The target was a DUF2250 domain-containing protein from Nanoarchaeota.

Target sequence: MKDEEIKLLAKLLSTDPDYLKIMEHLKIANVDYIKNINKYTKIDIDKIQKIILELLDLKIVEEVHLKTVKRTTARLKKQFQVRMHHTYYRLTNLGKLVYRYLRDSK

Starting nanobody (VHH), numbered sequentially along the chain: EVQLVESGGGLVQPGGSLTLSCAASGFSIYTGVMAWYRQAPGKKRELVAYIASGGRGDYMKSVKGRFTISRDNAKNSVYLQMNSLRAEDTAVYYCAARDTEEYRRYWGQGTLVTVSS

Binding was never measured, and every structure and outcome here is a computed prediction.

The first variant combined V33A and R98E. The binder's V33, in CDR1, had rested against target T15, while R98, in CDR3, had hydrogen-bonded to target T15 and the L12 backbone and lain against target Y19. Grafting the pair onto the starting nanobody loosened its predicted grip, so the start remained the working design. The variant could not be placed reliably on the target. Lost hydrogen bonds, the reversed charge or the smaller side chain at 33 could each have contributed.

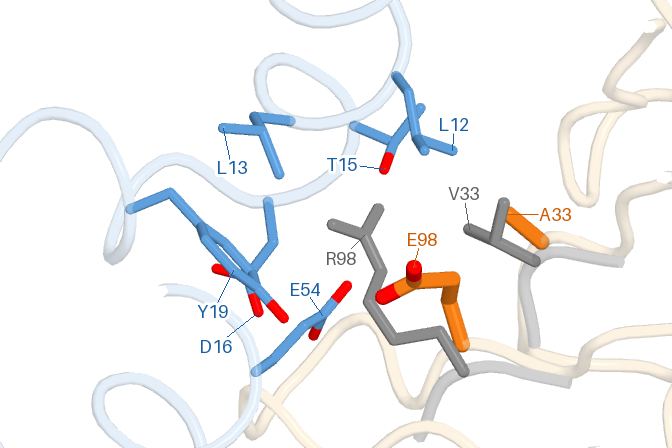
R98E and V33A overlaid on the earlier pose, with old side chains gray, new ones orange and target L12, T15 and Y19 among the blue residues. Only one of the repeated predictions is pictured each time, with dashes for its possible hydrogen bonds; only those that persist from model to model count as bonds in the text.

Y59L and Y103L replaced a CDR2 tyrosine that grazed target L8 and a CDR3 tyrosine that lay against target K47 and K50. Predicted affinity turned out lower, and no dependable binding geometry emerged. An aromatic ring can cover a lysine's hydrocarbon stem and attract its charge, which leucine may have imitated poorly.

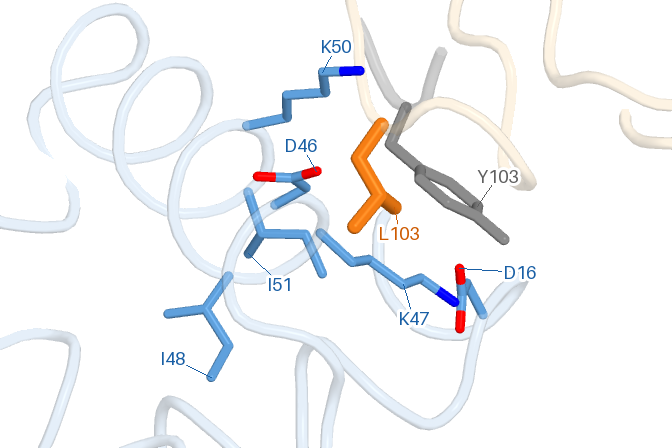
Y103L overlaid on the earlier pose, near target K47, K50 and I51.

V33I and Y103G changed the valine beside target T15 and the tyrosine beside target K47 and K50. When they were introduced, the modelled complex was weaker, and its arrangement was uncertain. Glycine removed the ring and probably made CDR3 more flexible, although the bulkier isoleucine could also have mattered.

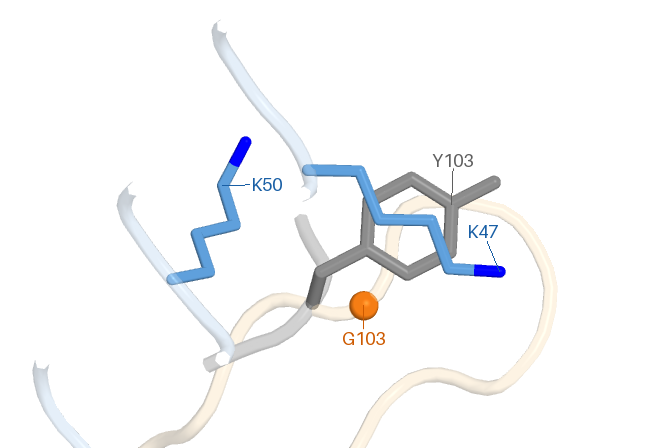
Y103G beside target K47 and K50.

R56K and D58E kept both charges in CDR2. R56 had no consistent partner, whereas D58 touched target L8 and formed a salt bridge with target K11. For this variant, predicted binding persisted roughly unchanged, and neither substitution was kept. E58 preserved the salt bridge without the close packing, and the binder's Y50 gained a hydrogen bond to the target K11 backbone. Either acid apparently suited that lysine.

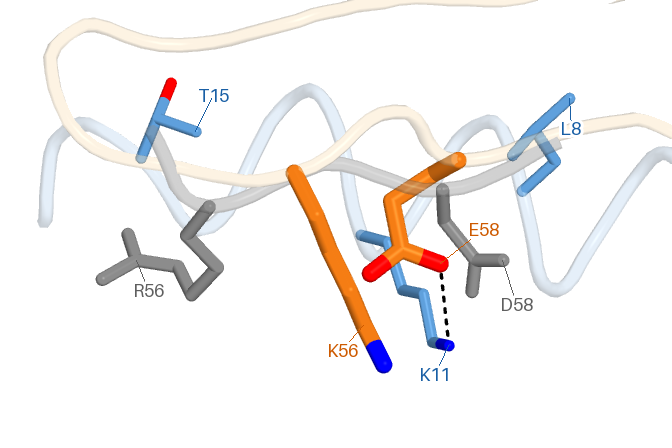
D58E and R56K with target L8, K11 and T15.

D58E was then paired with Y103L, altering the aspartate at target L8 and K11 and the tyrosine at target K47 and K50. The modelled interface was less stable, with no trustworthy placement. Since D58E had been tolerated alongside R56K, suspicion fell on the loss of the ring at 103.

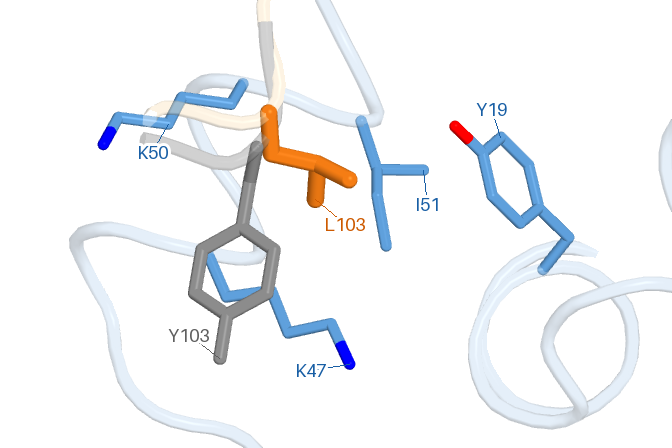
Y103L among target Y19, K47, K50 and I51.

Y50F and R98K altered a CDR2 ring lying across target L8, K11 and L12, and the arginine that met target L12, T15 and Y19. Grafting them onto the working design left its predicted grip about the same, and they were not retained. F50 touched the same residues as tyrosine, suggesting that the hydroxyl was dispensable. K98 formed a salt bridge with target D16, perhaps compensating for arginine's hydrogen bonds, while the binder's D58 lost touch with target L8.

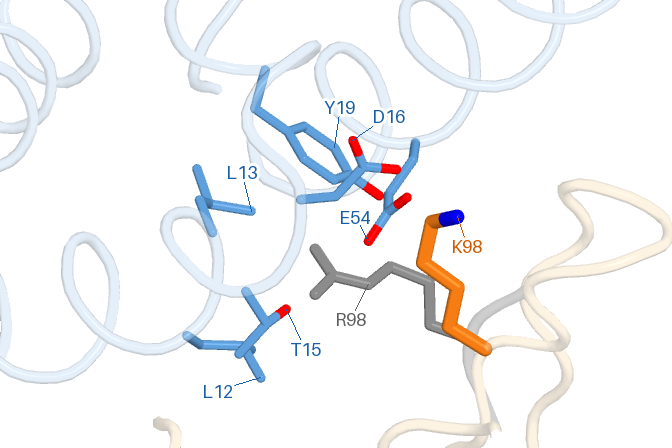
R98K with target L12, T15, D16 and Y19.

R56L and R98V exchanged two arginines for hydrophobic residues. Only R98 had engaged the target steadily, at L12, T15 and Y19. Computed affinity came out lower, and the binder had no well-defined position. Valine's side chain is short and cannot hydrogen-bond, making it the likelier cause, though it was not tested alone.

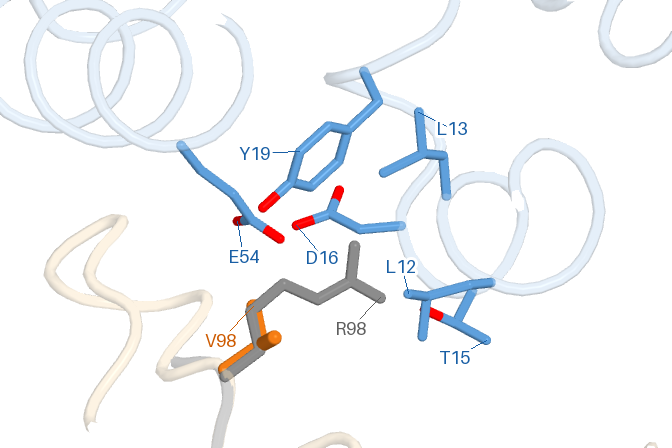
R98V overlaid on the earlier pose, near target L12, T15 and Y19.

Y50I and R98Q replaced the ring over target L8, K11 and L12 and the arginine reaching target L12, T15 and Y19. With both introduced, the predicted complex was weaker, and its contacts could not be read reliably. Isoleucine lacks a broad flat face and glutamine lacks a positive charge, both features that the tolerated F50 and K98 pair had preserved.

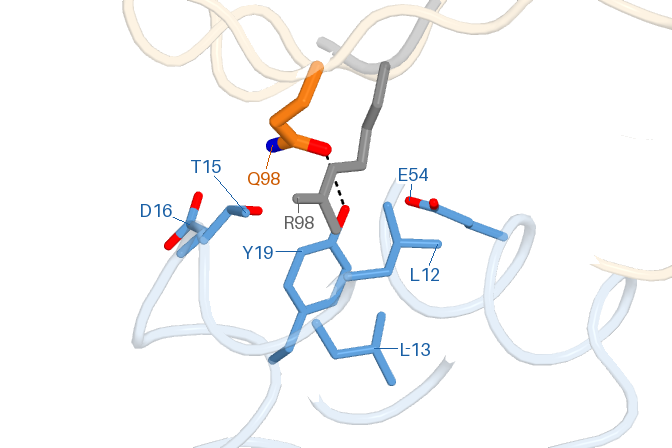
R98Q near target L12, T15, D16 and Y19.

Y59K and R105N changed the tyrosine brushing target L8 and a CDR3 arginine that touched target L58 and formed a salt bridge with target E54. Binding was predicted to deteriorate, and no convincing complex emerged. Asparagine has neither arginine's reach nor its charge, a possible explanation that could not be separated from the effect of K59.

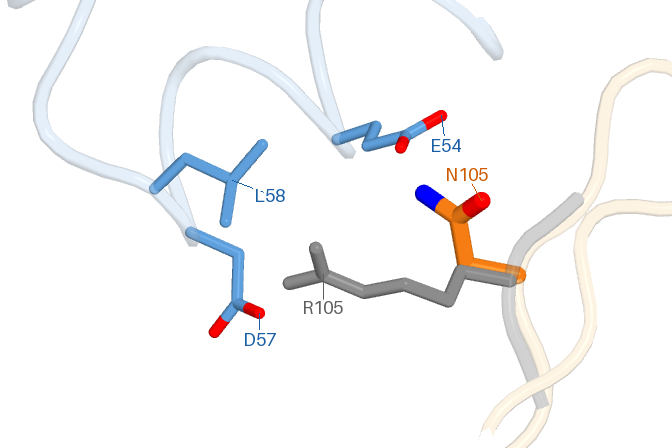
R105N overlaid on the earlier pose, facing target E54, D57 and L58.

S53D and E102T changed a CDR2 serine with no lasting target contact and a CDR3 glutamate that held target K50 through a salt bridge and a backbone hydrogen bond. The modelled interface was more stable, and this variant became the working design. D53 found no steady partner, and T102 only skimmed target D46 and K50, so the contacts did not explain the gain.

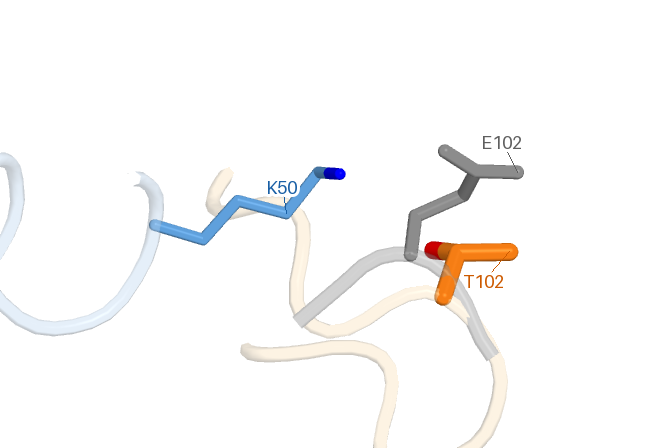
E102T beside target K50.

Y50T and D58W altered the ring covering target L8, K11 and L12 and the aspartate paired with target K11. Grafting them onto the new working design greatly loosened its predicted grip. No reliable placement was found. Threonine may have left the leucines uncovered, while tryptophan put uncharged bulk where a salt bridge had been.

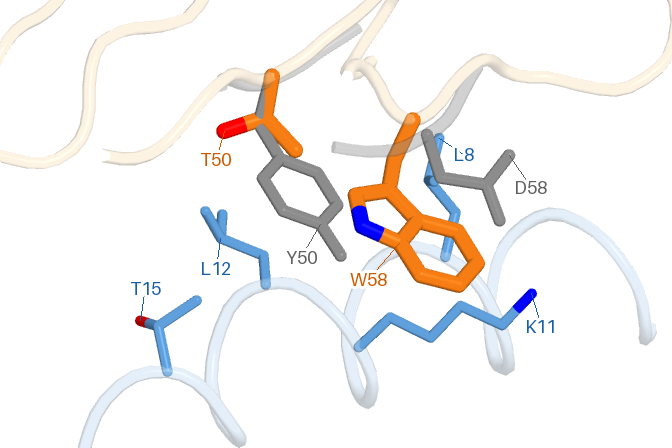
D58W and Y50T overlaid on the earlier pose, with target L8, K11 and L12.

Y103L was next combined with R105W. Y103 had lain against target K47 and K50, and R105 now formed salt bridges with target E54 and D57. Predicted affinity turned out far higher, and both substitutions entered the working design. The binder shifted, setting L103 against target K50, I51 and E54. W105 nestled among target L12, E54, D57 and L58, hydrogen-bonding to E54 and, through its own backbone, to D57.

In the new position, the binder's V33 reached target L12, and framework residues E46 and L47 engaged target E5. Binder Y37, R45 and L47 gave up contacts with target L58, D57 and L12, respectively. An indole can cover leucines while donating a hydrogen bond to an acid, which seemed to suit this mixed surface. Y103L had previously appeared only in weaker variants, so tryptophan was the likelier driver, although this pair did not isolate it.

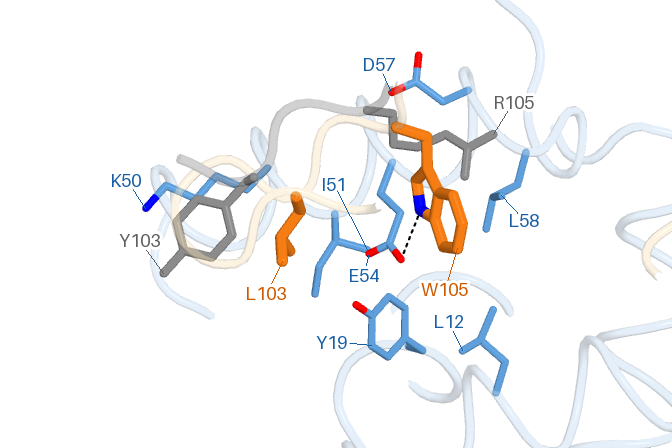
R105W and Y103L with target L12, K50, I51, E54, D57 and L58, the old binder overlaid on the new pose.

E101D and W105Y shortened a CDR3 glutamate whose backbone bonded to target K50 and replaced the indole among target L12, E54, D57 and L58. When they were introduced, the modelled complex was far weaker. D101 had no steady contact, and Y105 touched only target E54. The binder shifted and let go of target E5, suggesting that a smaller aromatic ring might not hold the same position.

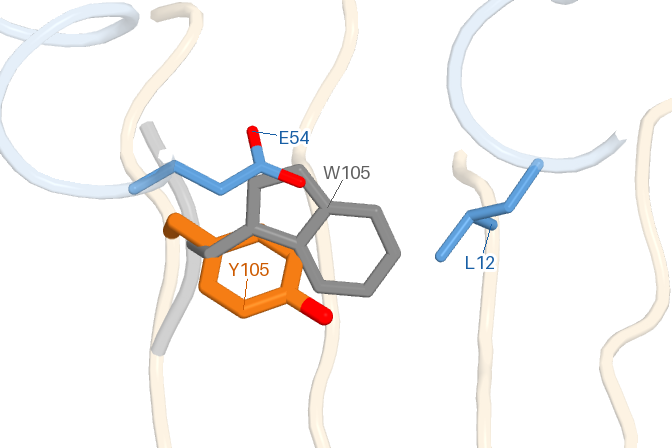
W105Y with target L12 and E54, the old binder overlaid on the new pose.

I29F and L103Y changed a CDR1 residue without a regular target partner and restored tyrosine where leucine touched target K50, I51 and E54. Predicted binding improved, and both were carried into the working design. Y103 touched the same residues, while F29 made no steady contact. The binder's R104 and W107 gained packing against target D57, and its D58 moved its packing from target K11 to L8. Binder Y50 lost a hydrogen bond to the target L12 backbone. The ring at 103 may have seated CDR3 better, but an indirect effect of F29 was also possible.

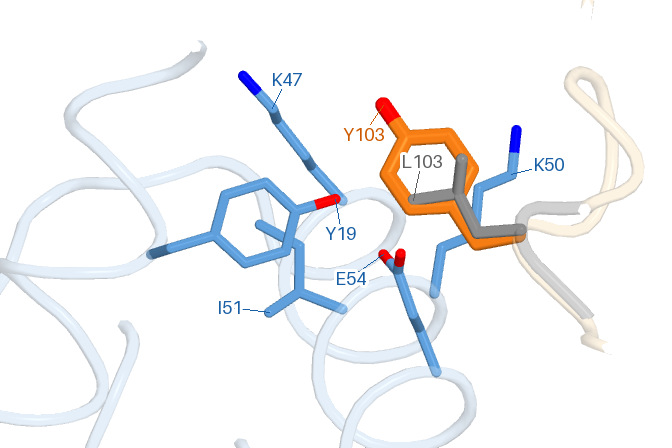
L103Y near target K50, I51 and E54.

R98Y and Y103F replaced the arginine that now hydrogen-bonded to target Y19 and paired with target E54, and the tyrosine against target K50, I51 and E54. The computed interface was much less stable. The binder sat in a different pose, with Y98 against target M1, L9 and L58 and F103 against target L58 and K59. Losing arginine's polar contacts may have unseated it, though the missing hydroxyl at 103 could have contributed.

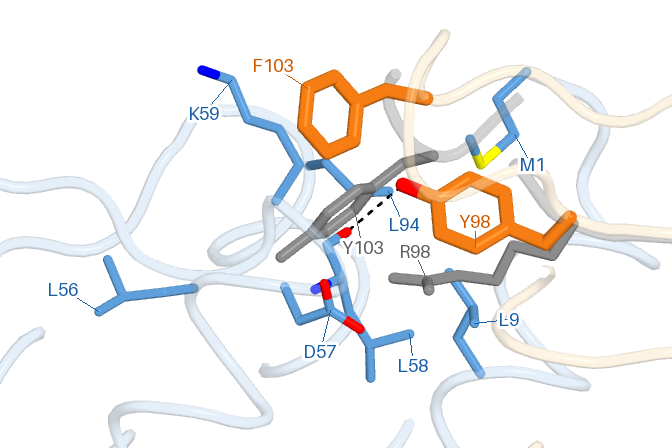
Y103F and R98Y with target M1, L9, L58 and K59, the old binder overlaid on the new pose.

D58E and Y59F altered the aspartate that touched target L8 and paired with target K11, and the tyrosine at the edge of target L8. Grafting them onto the working design left its predicted grip essentially unchanged, and they were set aside. E58 kept the salt bridge, and F59 still only grazed the leucine. Binder Y50 regained its bond to the target L12 backbone, while binder R56 approached the like-charged target K11, changes that may have offset each other.

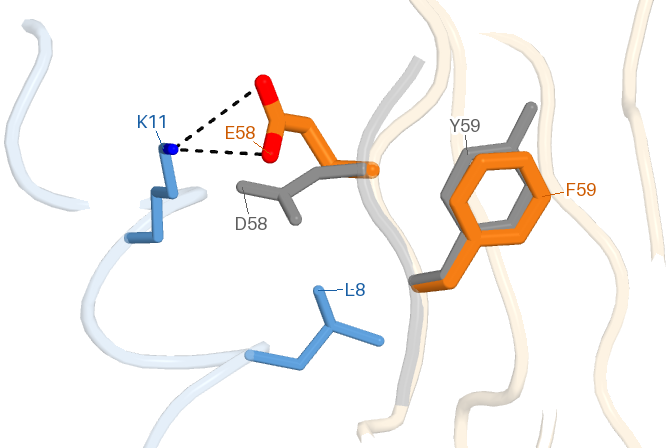
D58E and Y59F beside target L8 and K11.

Y50F and W105A removed the hydroxyl from the ring on target L8 and L12 and the indole from among target L12, E54, D57 and L58. Predicted affinity turned out far lower. F50 still covered both of its leucines, but A105 reached only target E54, and the binder slid out of contact with target E5. Given the earlier tolerance of Y50F, the missing indole was the more likely cause.

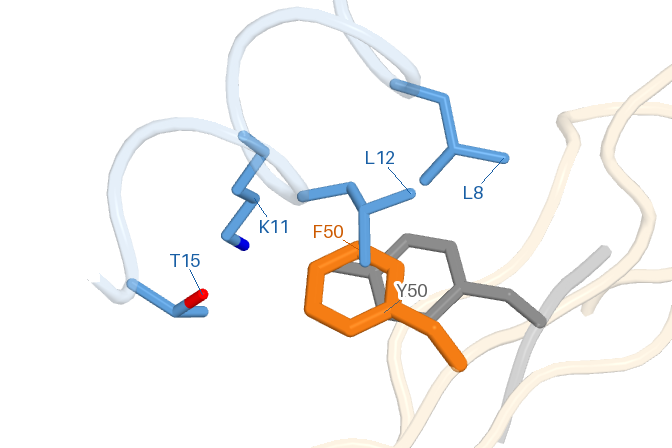
Y50F with target L8, K11, L12 and T15.

E101P and W105R changed the residue whose backbone bonded to target K50 and the tryptophan spanning target L12, E54, D57 and L58. With these introduced, the modelled complex was much weaker. P101 made no lasting contact, and R105 formed a salt bridge with target E54 as the binder again shifted off target E5. Charge pairing apparently could not replace the indole's broad contact, although proline may also have distorted the loop.

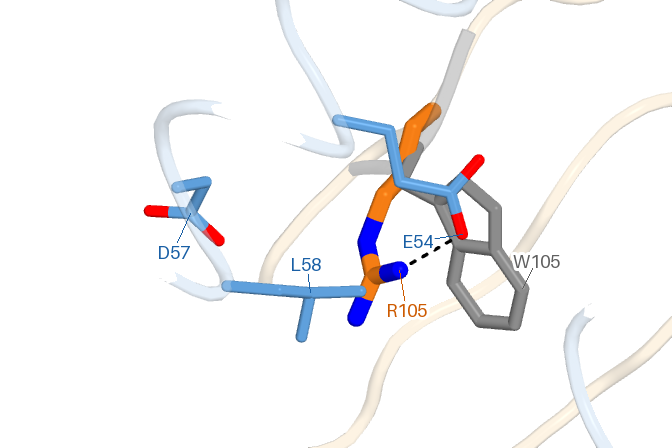
W105R with target E54, D57 and L58, the old binder overlaid on the new pose.

R98K and W105R replaced the arginine at target Y19 and E54 and the tryptophan at target L12, E54, D57 and L58. Binding was predicted to deteriorate sharply, and the binder could not be positioned with confidence. This fitted the other losses of W105, but lysine at 98 had been tolerated only in the earlier pose and may have added to the cost.

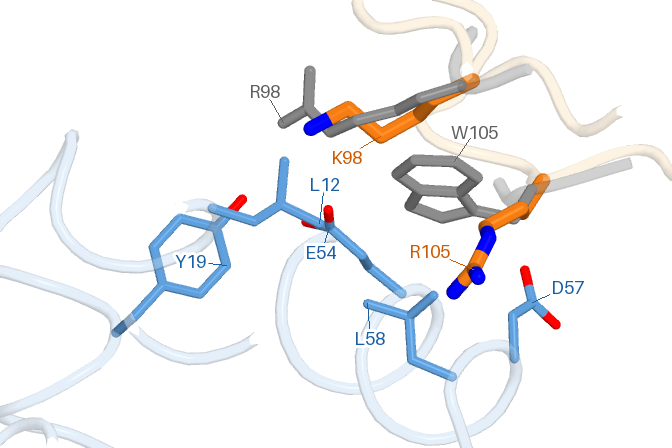
W105R and R98K overlaid on the earlier pose, with target L12, Y19, E54, D57 and L58.

The best design overall carried I29F, S53D, E102T and R105W, with position 103 back to its original tyrosine. Its interface was confidently modelled, and it was predicted to bind far better than the start.

Final sequence: EVQLVESGGGLVQPGGSLTLSCAASGFSFYTGVMAWYRQAPGKKRELVAYIADGGRGDYMKSVKGRFTISRDNAKNSVYLQMNSLRAEDTAVYYCAARDTETYRWYWGQGTLVTVSS

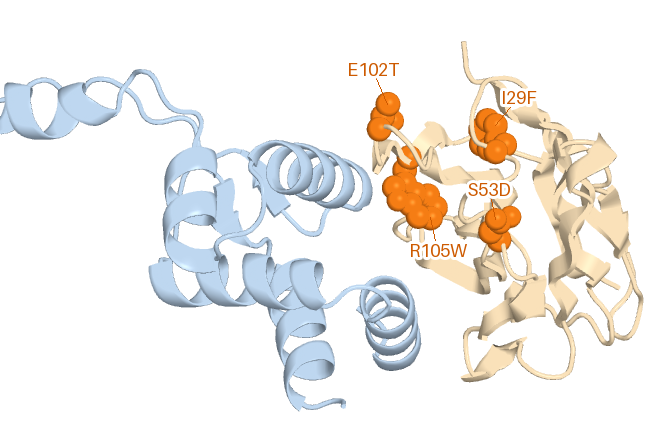
The whole final complex, with the target pale blue, the binder pale orange and side chains that differ from the start as orange spheres.

The predictions favored a binder that covered the exposed leucines of the target's helices while meeting the charged residues around them. The clearest preference was for tryptophan at 105, against target L12, E54, D57 and L58. Supporting it were arginine at 98 for target Y19 and E54, and tyrosine at 103 along target K50, I51 and E54. In CDR2, the favored residues were an aromatic ring at 50 over target L8 and L12, and either acid at 58 opposite target K11. The framework also contributed, with L47 on target E5, L8 and L9, residues 60 to 62 on target E4, and W107 on target D57 and L58, though none of these was varied. The binder's F29, D53 and T102 came with predicted gains, but their individual roles remained unclear.

Substitutions always came in pairs, so the cautions were inferences too. The predictions argued against replacing W105, even with tyrosine or arginine, and against removing the positive charge at 98 or giving up the rings at 50 and 103.